# A nanobody at the strand edge of a cytidylyltransferase

The target was molybdenum cofactor cytidylyltransferase from Thiohalophilus, possibly a single domain of it. Its site comprised a β-strand and nearby loops and helices, approached mainly by the nanobody's CDR3.

Target sequence: MSPVTGILLAAGQSRRFGRNKLLQPLSNQVPMVAQAARKLKAVLPESVAVVGPDDPRTAELLEAEGLQVVINPQPETGMGCSLACAVRASHDAPGWLITLGDMPWIDKQTTRAIATALQLPRDIIAPLYGDRRGHPVGFGSAYVRDLLALDGDHGARPILNANPQHLTLVSVNDPGVLRDVDYPEDMSSSEF

Starting nanobody: QVQLQESGGGLVMTGGSLRLSCAVSGRLFDRLLMAWFRQAPGKEREFVSGMLVSSGKPYSADSVKDRFTISRDKTKNTVYLQMNSLKPEDTAVYYCAALRLLGVSHTPAESLYNYWGQGTQVTVSS

The two are predicted to dock like this:
């Protein structure tokens, strides 16, 4: 099977964090977005990152990690527009696996399980930890038009909500699928 | 693409038995978590019993685990609920439900099930 394209969303601004949280080092001294990128690229070497137009440091960092960087020129239009930018750059892909730059703790085994489960054009694949769906989320090629048409702040959630019959859940023991960084205190834990 | 059809409901006397069937049409029976839920009049729908089809491992609510047994027949794409020692409080509409799930280890919340049958009435008279 041809590999799906990884998508790393890194164009958003953190209002609650007070600065560009994606460049903040984790406890291992790796910038948050770089850690997320390394984990994605370890599974999906053909990956695209979406960055805003006024964030050259994030763009340079992600290029150095080996991702193809795409600029969303209007990141204020929401995560949906960022997704559309990435899909436009990879429109011939057999599918896409979408992850967030502020989720650096997803295990690579989880990402591999989602990518492996994504087999049919109409598949939607998401991890399940406990009773909660998490990231990354995979979409087959049948959703190319729906992904290109996204806008707003909910990412790909409208596609998930419209297609529950095509959703397959992958049960994982990885709490990282639910863990994003929203506040500076999330960075200070020594137990990461 | 996955369709569920229940059968086997009806009227039974207290202490009696019934076997419900849930026929599954479509592909991917081996990738389903199957469950039975029930809803008595005026009450919330509740989980009864479930099974991951690939392993055959059953899960049942404590209130029924000594009386109800879930099983499957993979050649017929069918899941069964054998209900023994029935009581009037077992009176309900019984629903077959399914979720495409890979992996194991728990009974997911009702809201995660994506496929539902139309239900079959079980009435237990005294």
């Amino acid at each position: 099977m041809s590999p799906v394209t990884g998508i790393l969303l890194a164009a958003g601004q953190s209002r609650r964090f007070g600065r560009n949280k994606l460049l903040q080092p984790l406890s291992n001294q790796v910038p948050m977005v770089a850690q997320a990128a390394r984990k994605l690229k370890a599974v999906l070497p053909e990956s695209v990152a979406v960055v805003g137009p006024d964030d050259p440091r994030t763009a340079e960092l992600l290029e150095a990690e080996g991702l193809q960087v795409v600029i969303n020129p209007q990141p204020e239009t929401g995560m949906g527009c960022s997704l559309a930018c990435a899909v436009r750059a990879s429109h011939d892909a057999p599918g896409w696996l979408i992850t967030l730059g502020d989720m650096p703790w997803i295990d690579k085994q989880t990402t591999r399980a989602i990518a492996t489960a994504l087999q049919l054009p109409r598949d939607i694949i998401a991890p399940l930890y406990g009773d909660r769906r998490g990231h990354p989320v995979g979409f087959g090629s049948a959703y190319v038009r729906d992904l290109l048409a996204l806008d707003g702040d909910h990412g790909a959630r409208p596609i998930l909500n419209a297609n529950p019959q095509h959703l397959t859940l992958v049960s994982v023991n990885d709490p990282g699928v639910l863990r994003d960084v929203d506040y500076p205190e999330d960075m200070s834990s020594s137990e990461f | 693409q996955v369709q569920l059809q229940e059968s086997g409901g009806g009227l039974v006397m207290t202490g009696g038995s019934l076997r419900l069937s849930c026929a599954v049409s479509g592909r991917l029976f081996d990738r389903l978590l199957m469950a039975w839920f029930r809803q008595a009049p005026g009450k919330e729908r509740e989980f009864v019993s479930g099974m991951l089809v690939s392993s055959g491992k059953p899960y049942s609510a404590d209130s029924v685990k000594d009386r109800f047994t879930i099983s499957r027949d993979k050649t017929k794409n069918t899941v069964y609920l054998q209900m023994n020692s029935l009581k009037p409080e077992d009176t309900a509409v019984y629903y077959c439900a399914a979720l495409r799930l890979l992996g194991v280890s728990h009974t997911p919340a009702e809201s995660l099930y994506n496929y539902w049958g139309q239900g079959t009435q079980v009435t237990v008279s005294s």

All structures were predicted, and each outcome came from comparing computed interface scores, with nothing measured. Each round edited the baseline, the best design so far. Numbering is sequential, without an antibody scheme, and residues are the nanobody's unless assigned to the target.

## CDR3 along the strand and its flanks

Round 1 combined L112A and N114A, and the modelled interaction got much weaker. Leu112 had rested against target Leu128 and Asp131, while Asn114 had hydrogen-bonded to the backbone of target Pro164. With both shortened, the model could not place the nanobody reliably, and neither edit could be blamed alone.

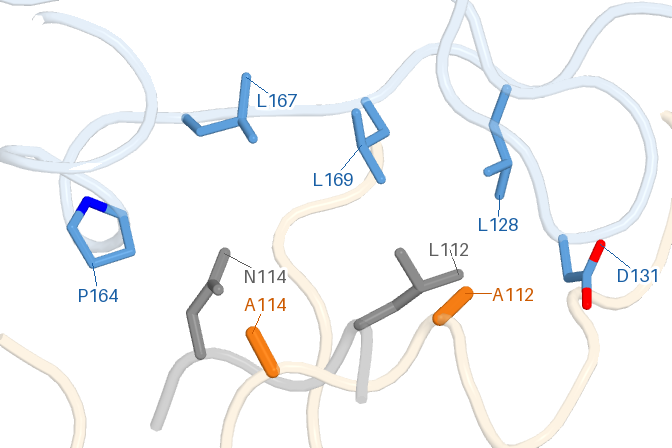
L112A and N114A near target Leu128, Asp131 and Pro164, with old side chains gray, new ones orange and target residues blue. These views use one predicted model apiece and draw its polar contacts as dashes; the discussion ignores those that don't recur across predictions.

L101K, in round 2, was predicted to be very damaging. Leu101 had lain against target Leu169, and lysine left the binding mode uncertain. A charge was probably unwelcome on this nonpolar surface.

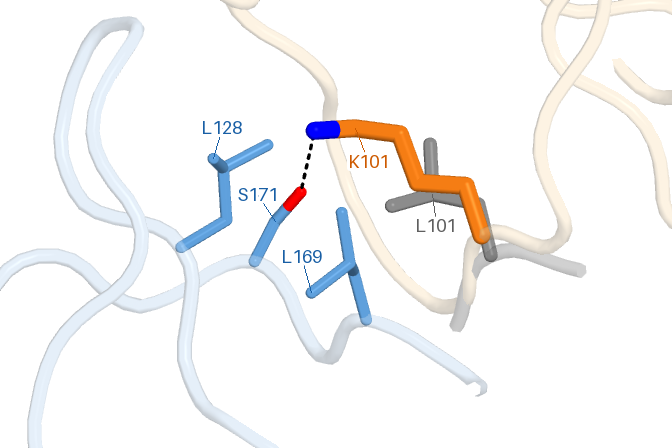
L101K beside target Leu128, Leu169 and Ser171.

In round 3, R100E with Y115Q proved far inferior by the score. Arg100 had touched target Leu167 and Thr168 and paired its backbone with target Leu169. Tyr115 had leaned on target Gln165 and bonded to its backbone. No dependable pose survived, which could reflect the reversed charge, the missing ring or both.

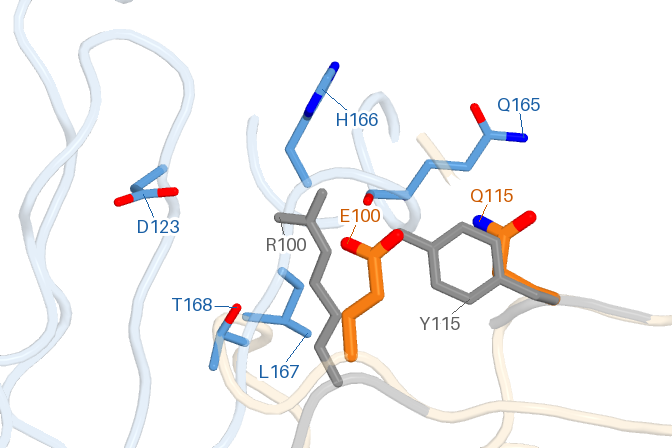
R100E and Y115Q laid onto the earlier pose, near target Gln165, Leu167 and Thr168.

Round 4 made L101I, which was expected to help and entered the baseline. Isoleucine kept the contact with target Leu169. Arg31 in CDR1 gained a hydrogen bond to target Thr168, while Val104 lost its backbone bond to target Ser171. A nonpolar, β-branched residue may have suited the loop's extended conformation.

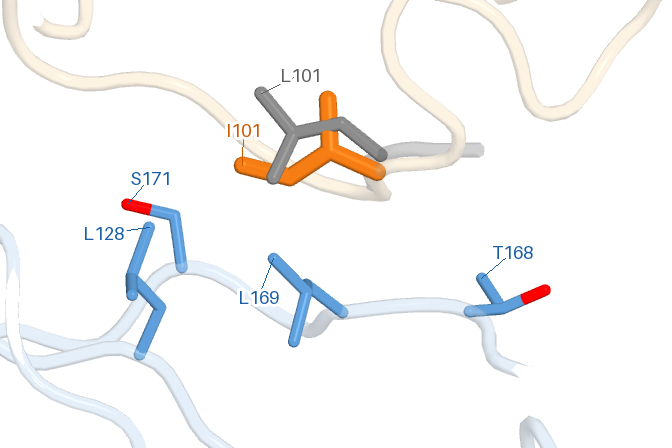
L101I among target Leu128, Thr168, Leu169 and Ser171.

## The middle and base of CDR3

S105D and P108L, paired in round 5, were expected to hurt. Ser105 had grazed target Ser171, but aspartate made no lasting contact. Leucine reached target Leu128, where Pro108 had only brushed target Asp131. That added nonpolar contact was not enough to carry the pair.

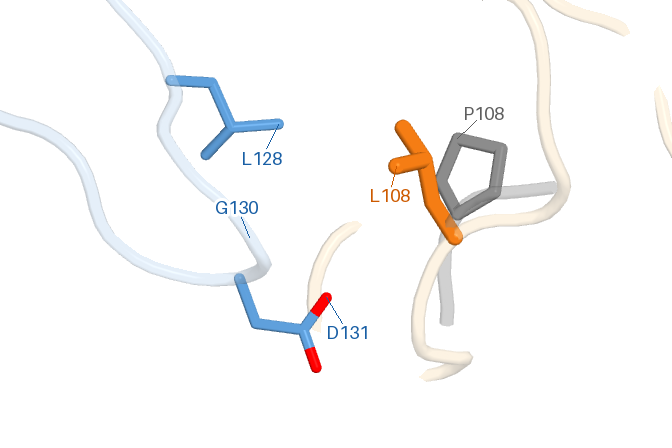
P108L near target Leu128, Gly130 and Asp131.

With L99K in round 6, the modelled interaction weakened sharply. Leu99 had been only lightly touching target Leu169, yet lysine left no trustworthy pose. So small a contact hardly explained the loss, though the leucine may also have supported the loop.

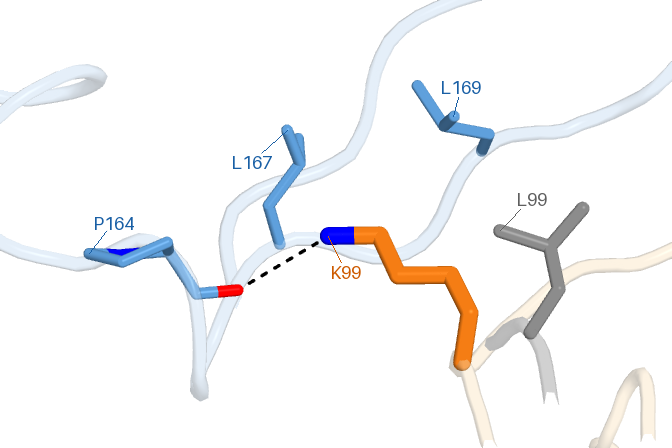
L99K near target Pro164, Leu167 and Leu169.

Round 7 introduced V104D, which was predicted to be advantageous and was kept. Valine had skimmed target Ser171, whereas Asp104 restored the backbone hydrogen bond. Pro108 met target Leu128, Ala109 paired backbones with target Asp131, and Leu112 shifted from that residue to target Arg132. Arg31 lost its bonds to target Asp123 and Thr168. The benefit probably came from a resettled loop, since the carboxylate had no evident partner.

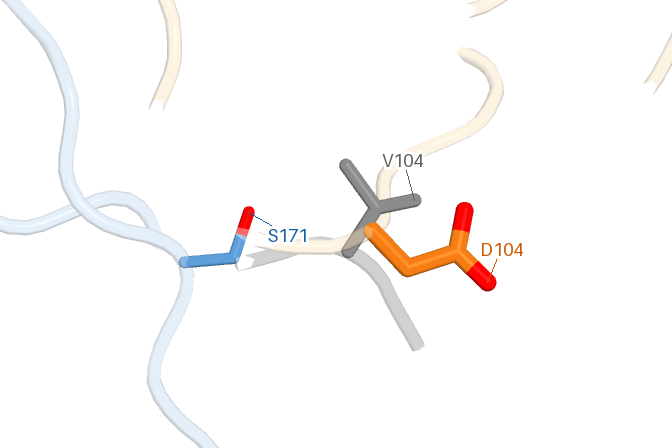
V104D beside target Ser171.

In round 8, R100K with P108S made the modelled interaction much stronger, and both were carried forward. Lysine retained arginine's bonds to the backbones of target Gln165 and Leu169, and still touched target Thr168 without bonding to it. Ser108 gave up target Leu128 and only brushed target Asp131.

Nearby, Leu102 gained a backbone bond to target Ser171, Ser105 settled against the same residue, and Thr107 bonded to target Asp131. Ala109 lost its backbone pairing, and Leu112 left target Arg132 and Leu169. Removing proline may have let the loop fit better, but the two edits were not separated.

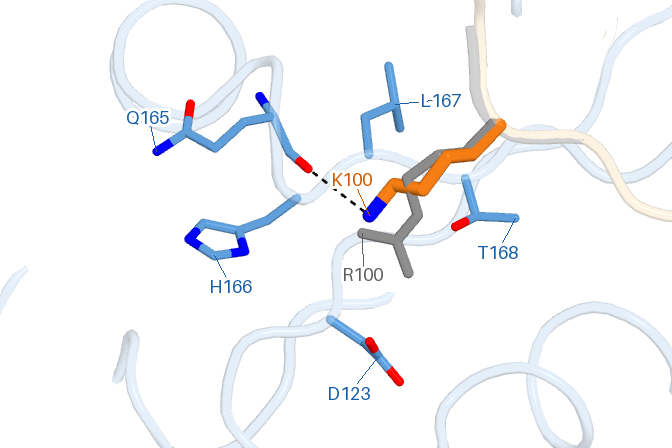
R100K near target Gln165, Leu167 and Thr168.

L102K with D104E, in round 9, was inferior by the score. Both positions still made backbone bonds to the target strand. However, lysine lost leucine's contacts with target Thr168 and Val170, and Ser105 slipped off target Ser171. The loss of nonpolar cover was a plausible cause.

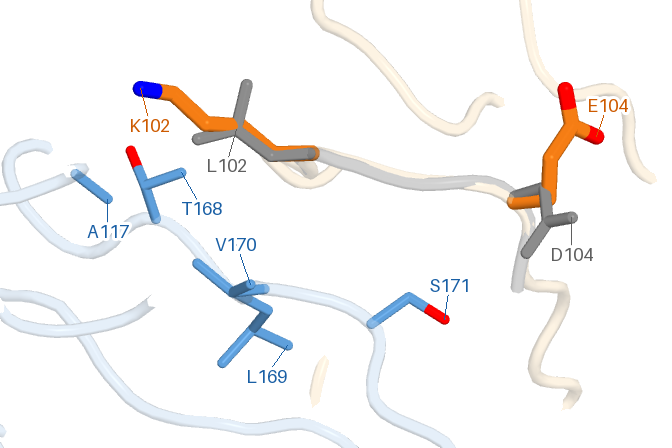
L102K and D104E along target Thr168, Leu169, Val170 and Ser171.

## CDR2 and the arms of CDR3

Round 10 placed K57Y in CDR2, an edit expected to hurt badly. Lys57 had made no persistent contact with the target, yet tyrosine left the nanobody's placement in doubt. The contacts offered no explanation.

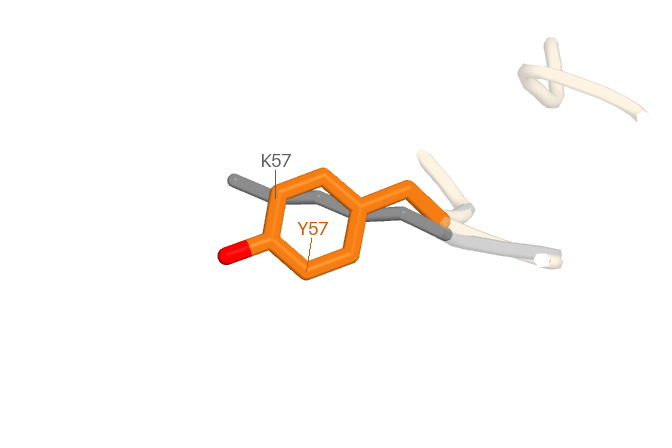
K57Y laid onto the earlier pose, with no target residue close enough to draw.

I101V and Y115R, in round 11, were predicted to be severely damaging. Ile101 had lightly touched target Leu128 and the strand, while Tyr115 had held target Gln165. No reliable arrangement emerged. As in round 3, the tyrosine's removal accompanied a large loss, though again alongside another edit.

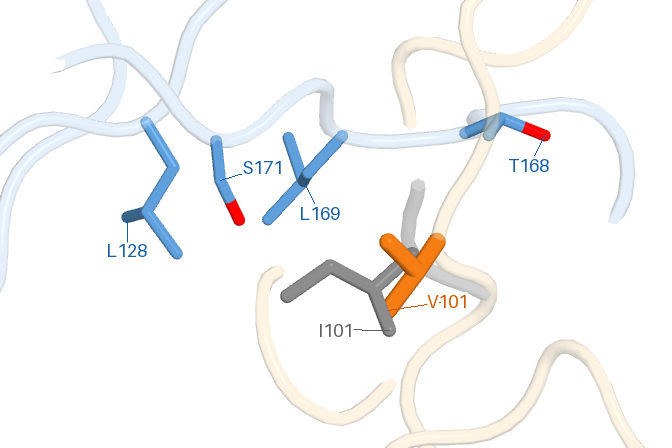
I101V laid onto the earlier pose, near target Leu128, Thr168, Leu169 and Ser171.

Round 12 joined G103H to L112I, and the modelled interaction became far weaker. Gly103 had sat at the edge of target Ser171, and Leu112 against target Asp131. The variant had no convincing pose. Histidine may have crowded the loop, or isoleucine's branching may have fitted poorly.

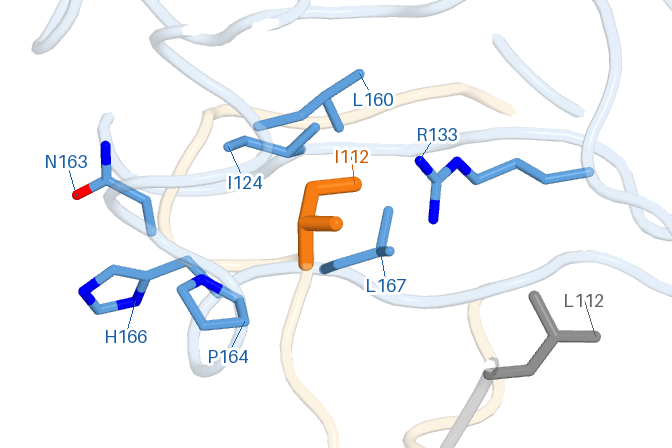
L112I laid onto the earlier pose, near target Arg133, Pro164 and Leu167.

K100G with L112F ranked far inferior by the score in round 13, with the docking left uncertain. Glycine removed the side chain that had reached target Gln165 and Thr168, and it may have loosened the strand pairing. Phenylalanine also added bulk where leucine had met target Asp131.

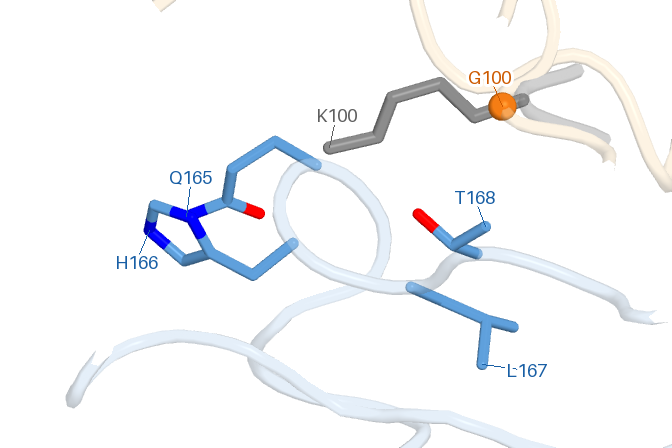
K100G near target Gln165, Leu167 and Thr168.

## The margins of the paired strand

Round 14 tried L102F with L112M, which was predicted to be tolerated and left the baseline unchanged. Phenylalanine preserved leucine's contacts and added target Ala117. Methionine traded target Asp131 for target Leu128, Arg132 and Arg133, while Ser105 lost its close fit to target Ser171. Touching more residues brought no net gain.

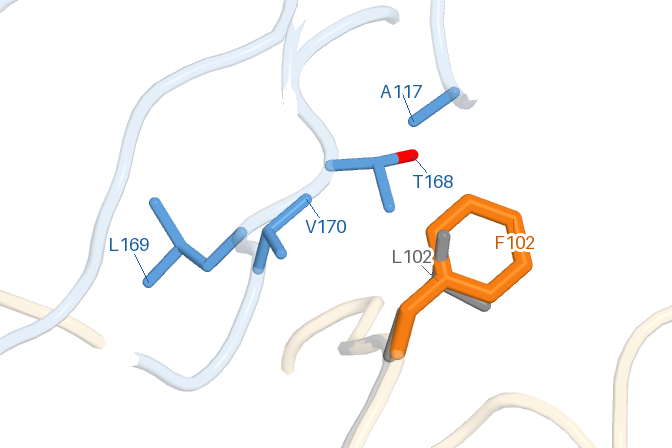
L102F against target Ala117, Thr168, Leu169 and Val170.

In round 15, S54A and N114V were expected to help, and both joined the baseline. Position 54 in CDR2 made no regular target contact before or after. Val114 stayed against target Pro164 without asparagine's hydrogen bond. A nonpolar side chain plausibly suited the proline ring, although an indirect effect of Ala54 remained possible.

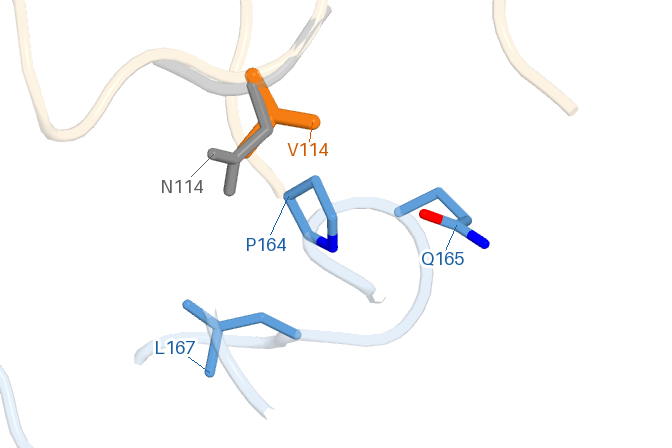
N114V near target Pro164, Gln165 and Leu167.

I101W and T107S, in round 16, weakened the modelled interaction. Tryptophan pressed on target Leu128, Leu169 and Ser171, which isoleucine had only grazed, and Leu112 also reached target Leu128. Ser107 kept the hydrogen bond to target Asp131 but lost threonine's packing there, and Ser105 eased away from target Ser171. The large ring may have displaced the loop, or threonine's methyl group may have mattered.

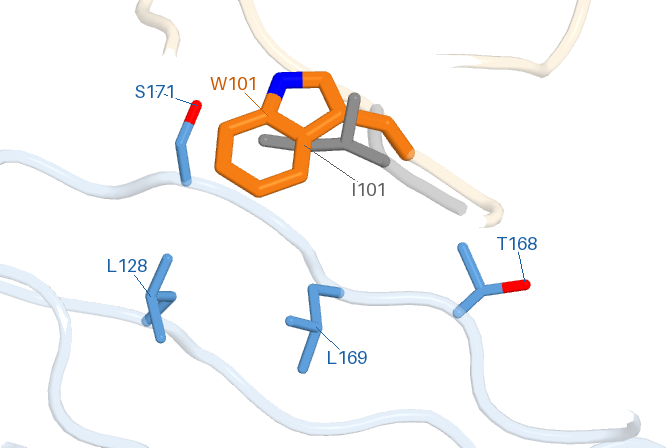
I101W among target Leu128, Thr168, Leu169 and Ser171.

S105N, in round 17, was about equal by the score and was not adopted. Asparagine kept the backbone bond and close contact with target Ser171, but exchanged serine's other bond there for bonds to the backbones of target Leu128 and Val172. Ile101 moved closer to target Leu169. These changes apparently balanced out.

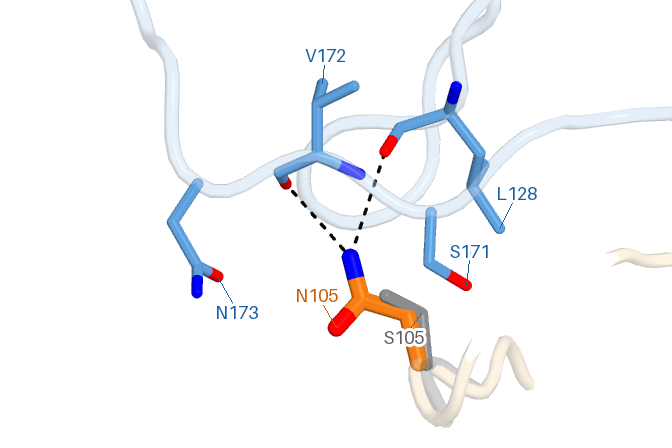
S105N near target Leu128, Ser171 and Val172.

## The interface as a whole

The best design came from round 15 and carried S54A, R100K, L101I, V104D, P108S and N114V. It was far superior to the start by the score, with a confidently predicted interface.

Final nanobody: QVQLQESGGGLVMTGGSLRLSCAVSGRLFDRLLMAWFRQAPGKEREFVSGMLVASGKPYSADSVKDRFTISRDKTKNTVYLQMNSLKPEDTAVYYCAALKILGDSHTSAESLYVYWGQGTQVTVSS

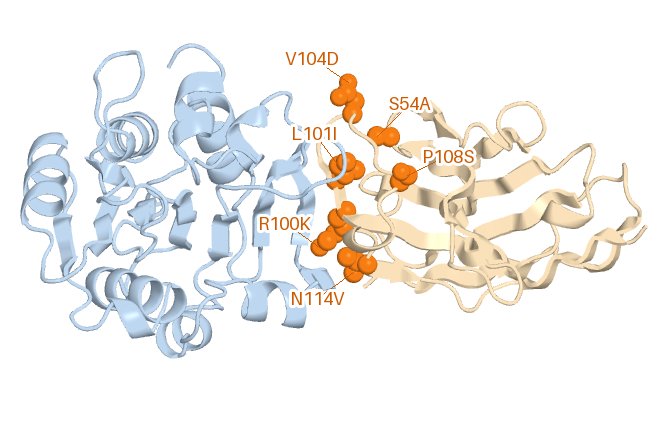
The final complex, with the target pale blue, the nanobody pale orange and side chains differing from the start as orange spheres.

The predictions favored a CDR3 that paired its backbone with target Leu169 and Ser171 through positions 100 and 102, with positions 104 and 105 adding bonds to that serine. Nonpolar side chains suited the strand: leucine at 99, isoleucine at 101, and leucine or perhaps phenylalanine at 102. Polar residues completed the fit, with lysine at 100, aspartate at 104, serine or asparagine at 105, and serine at 108. On the flanks, the preferred design set Thr107 and Ala109 against target Asp131, Val114 against target Pro164, and Tyr115 against target Gln165.

The clearest edits to avoid were lysine at 99 or 101 and tyrosine at 57. Paired edits also suggested caution about lysine at 102, aspartate at 105, losing the positive side chain at 100, replacing Gly103 or Tyr115, and exchanging Leu112 for alanine, isoleucine or phenylalanine. Extra bulk earned no predicted advantage, even when it reached more of the target.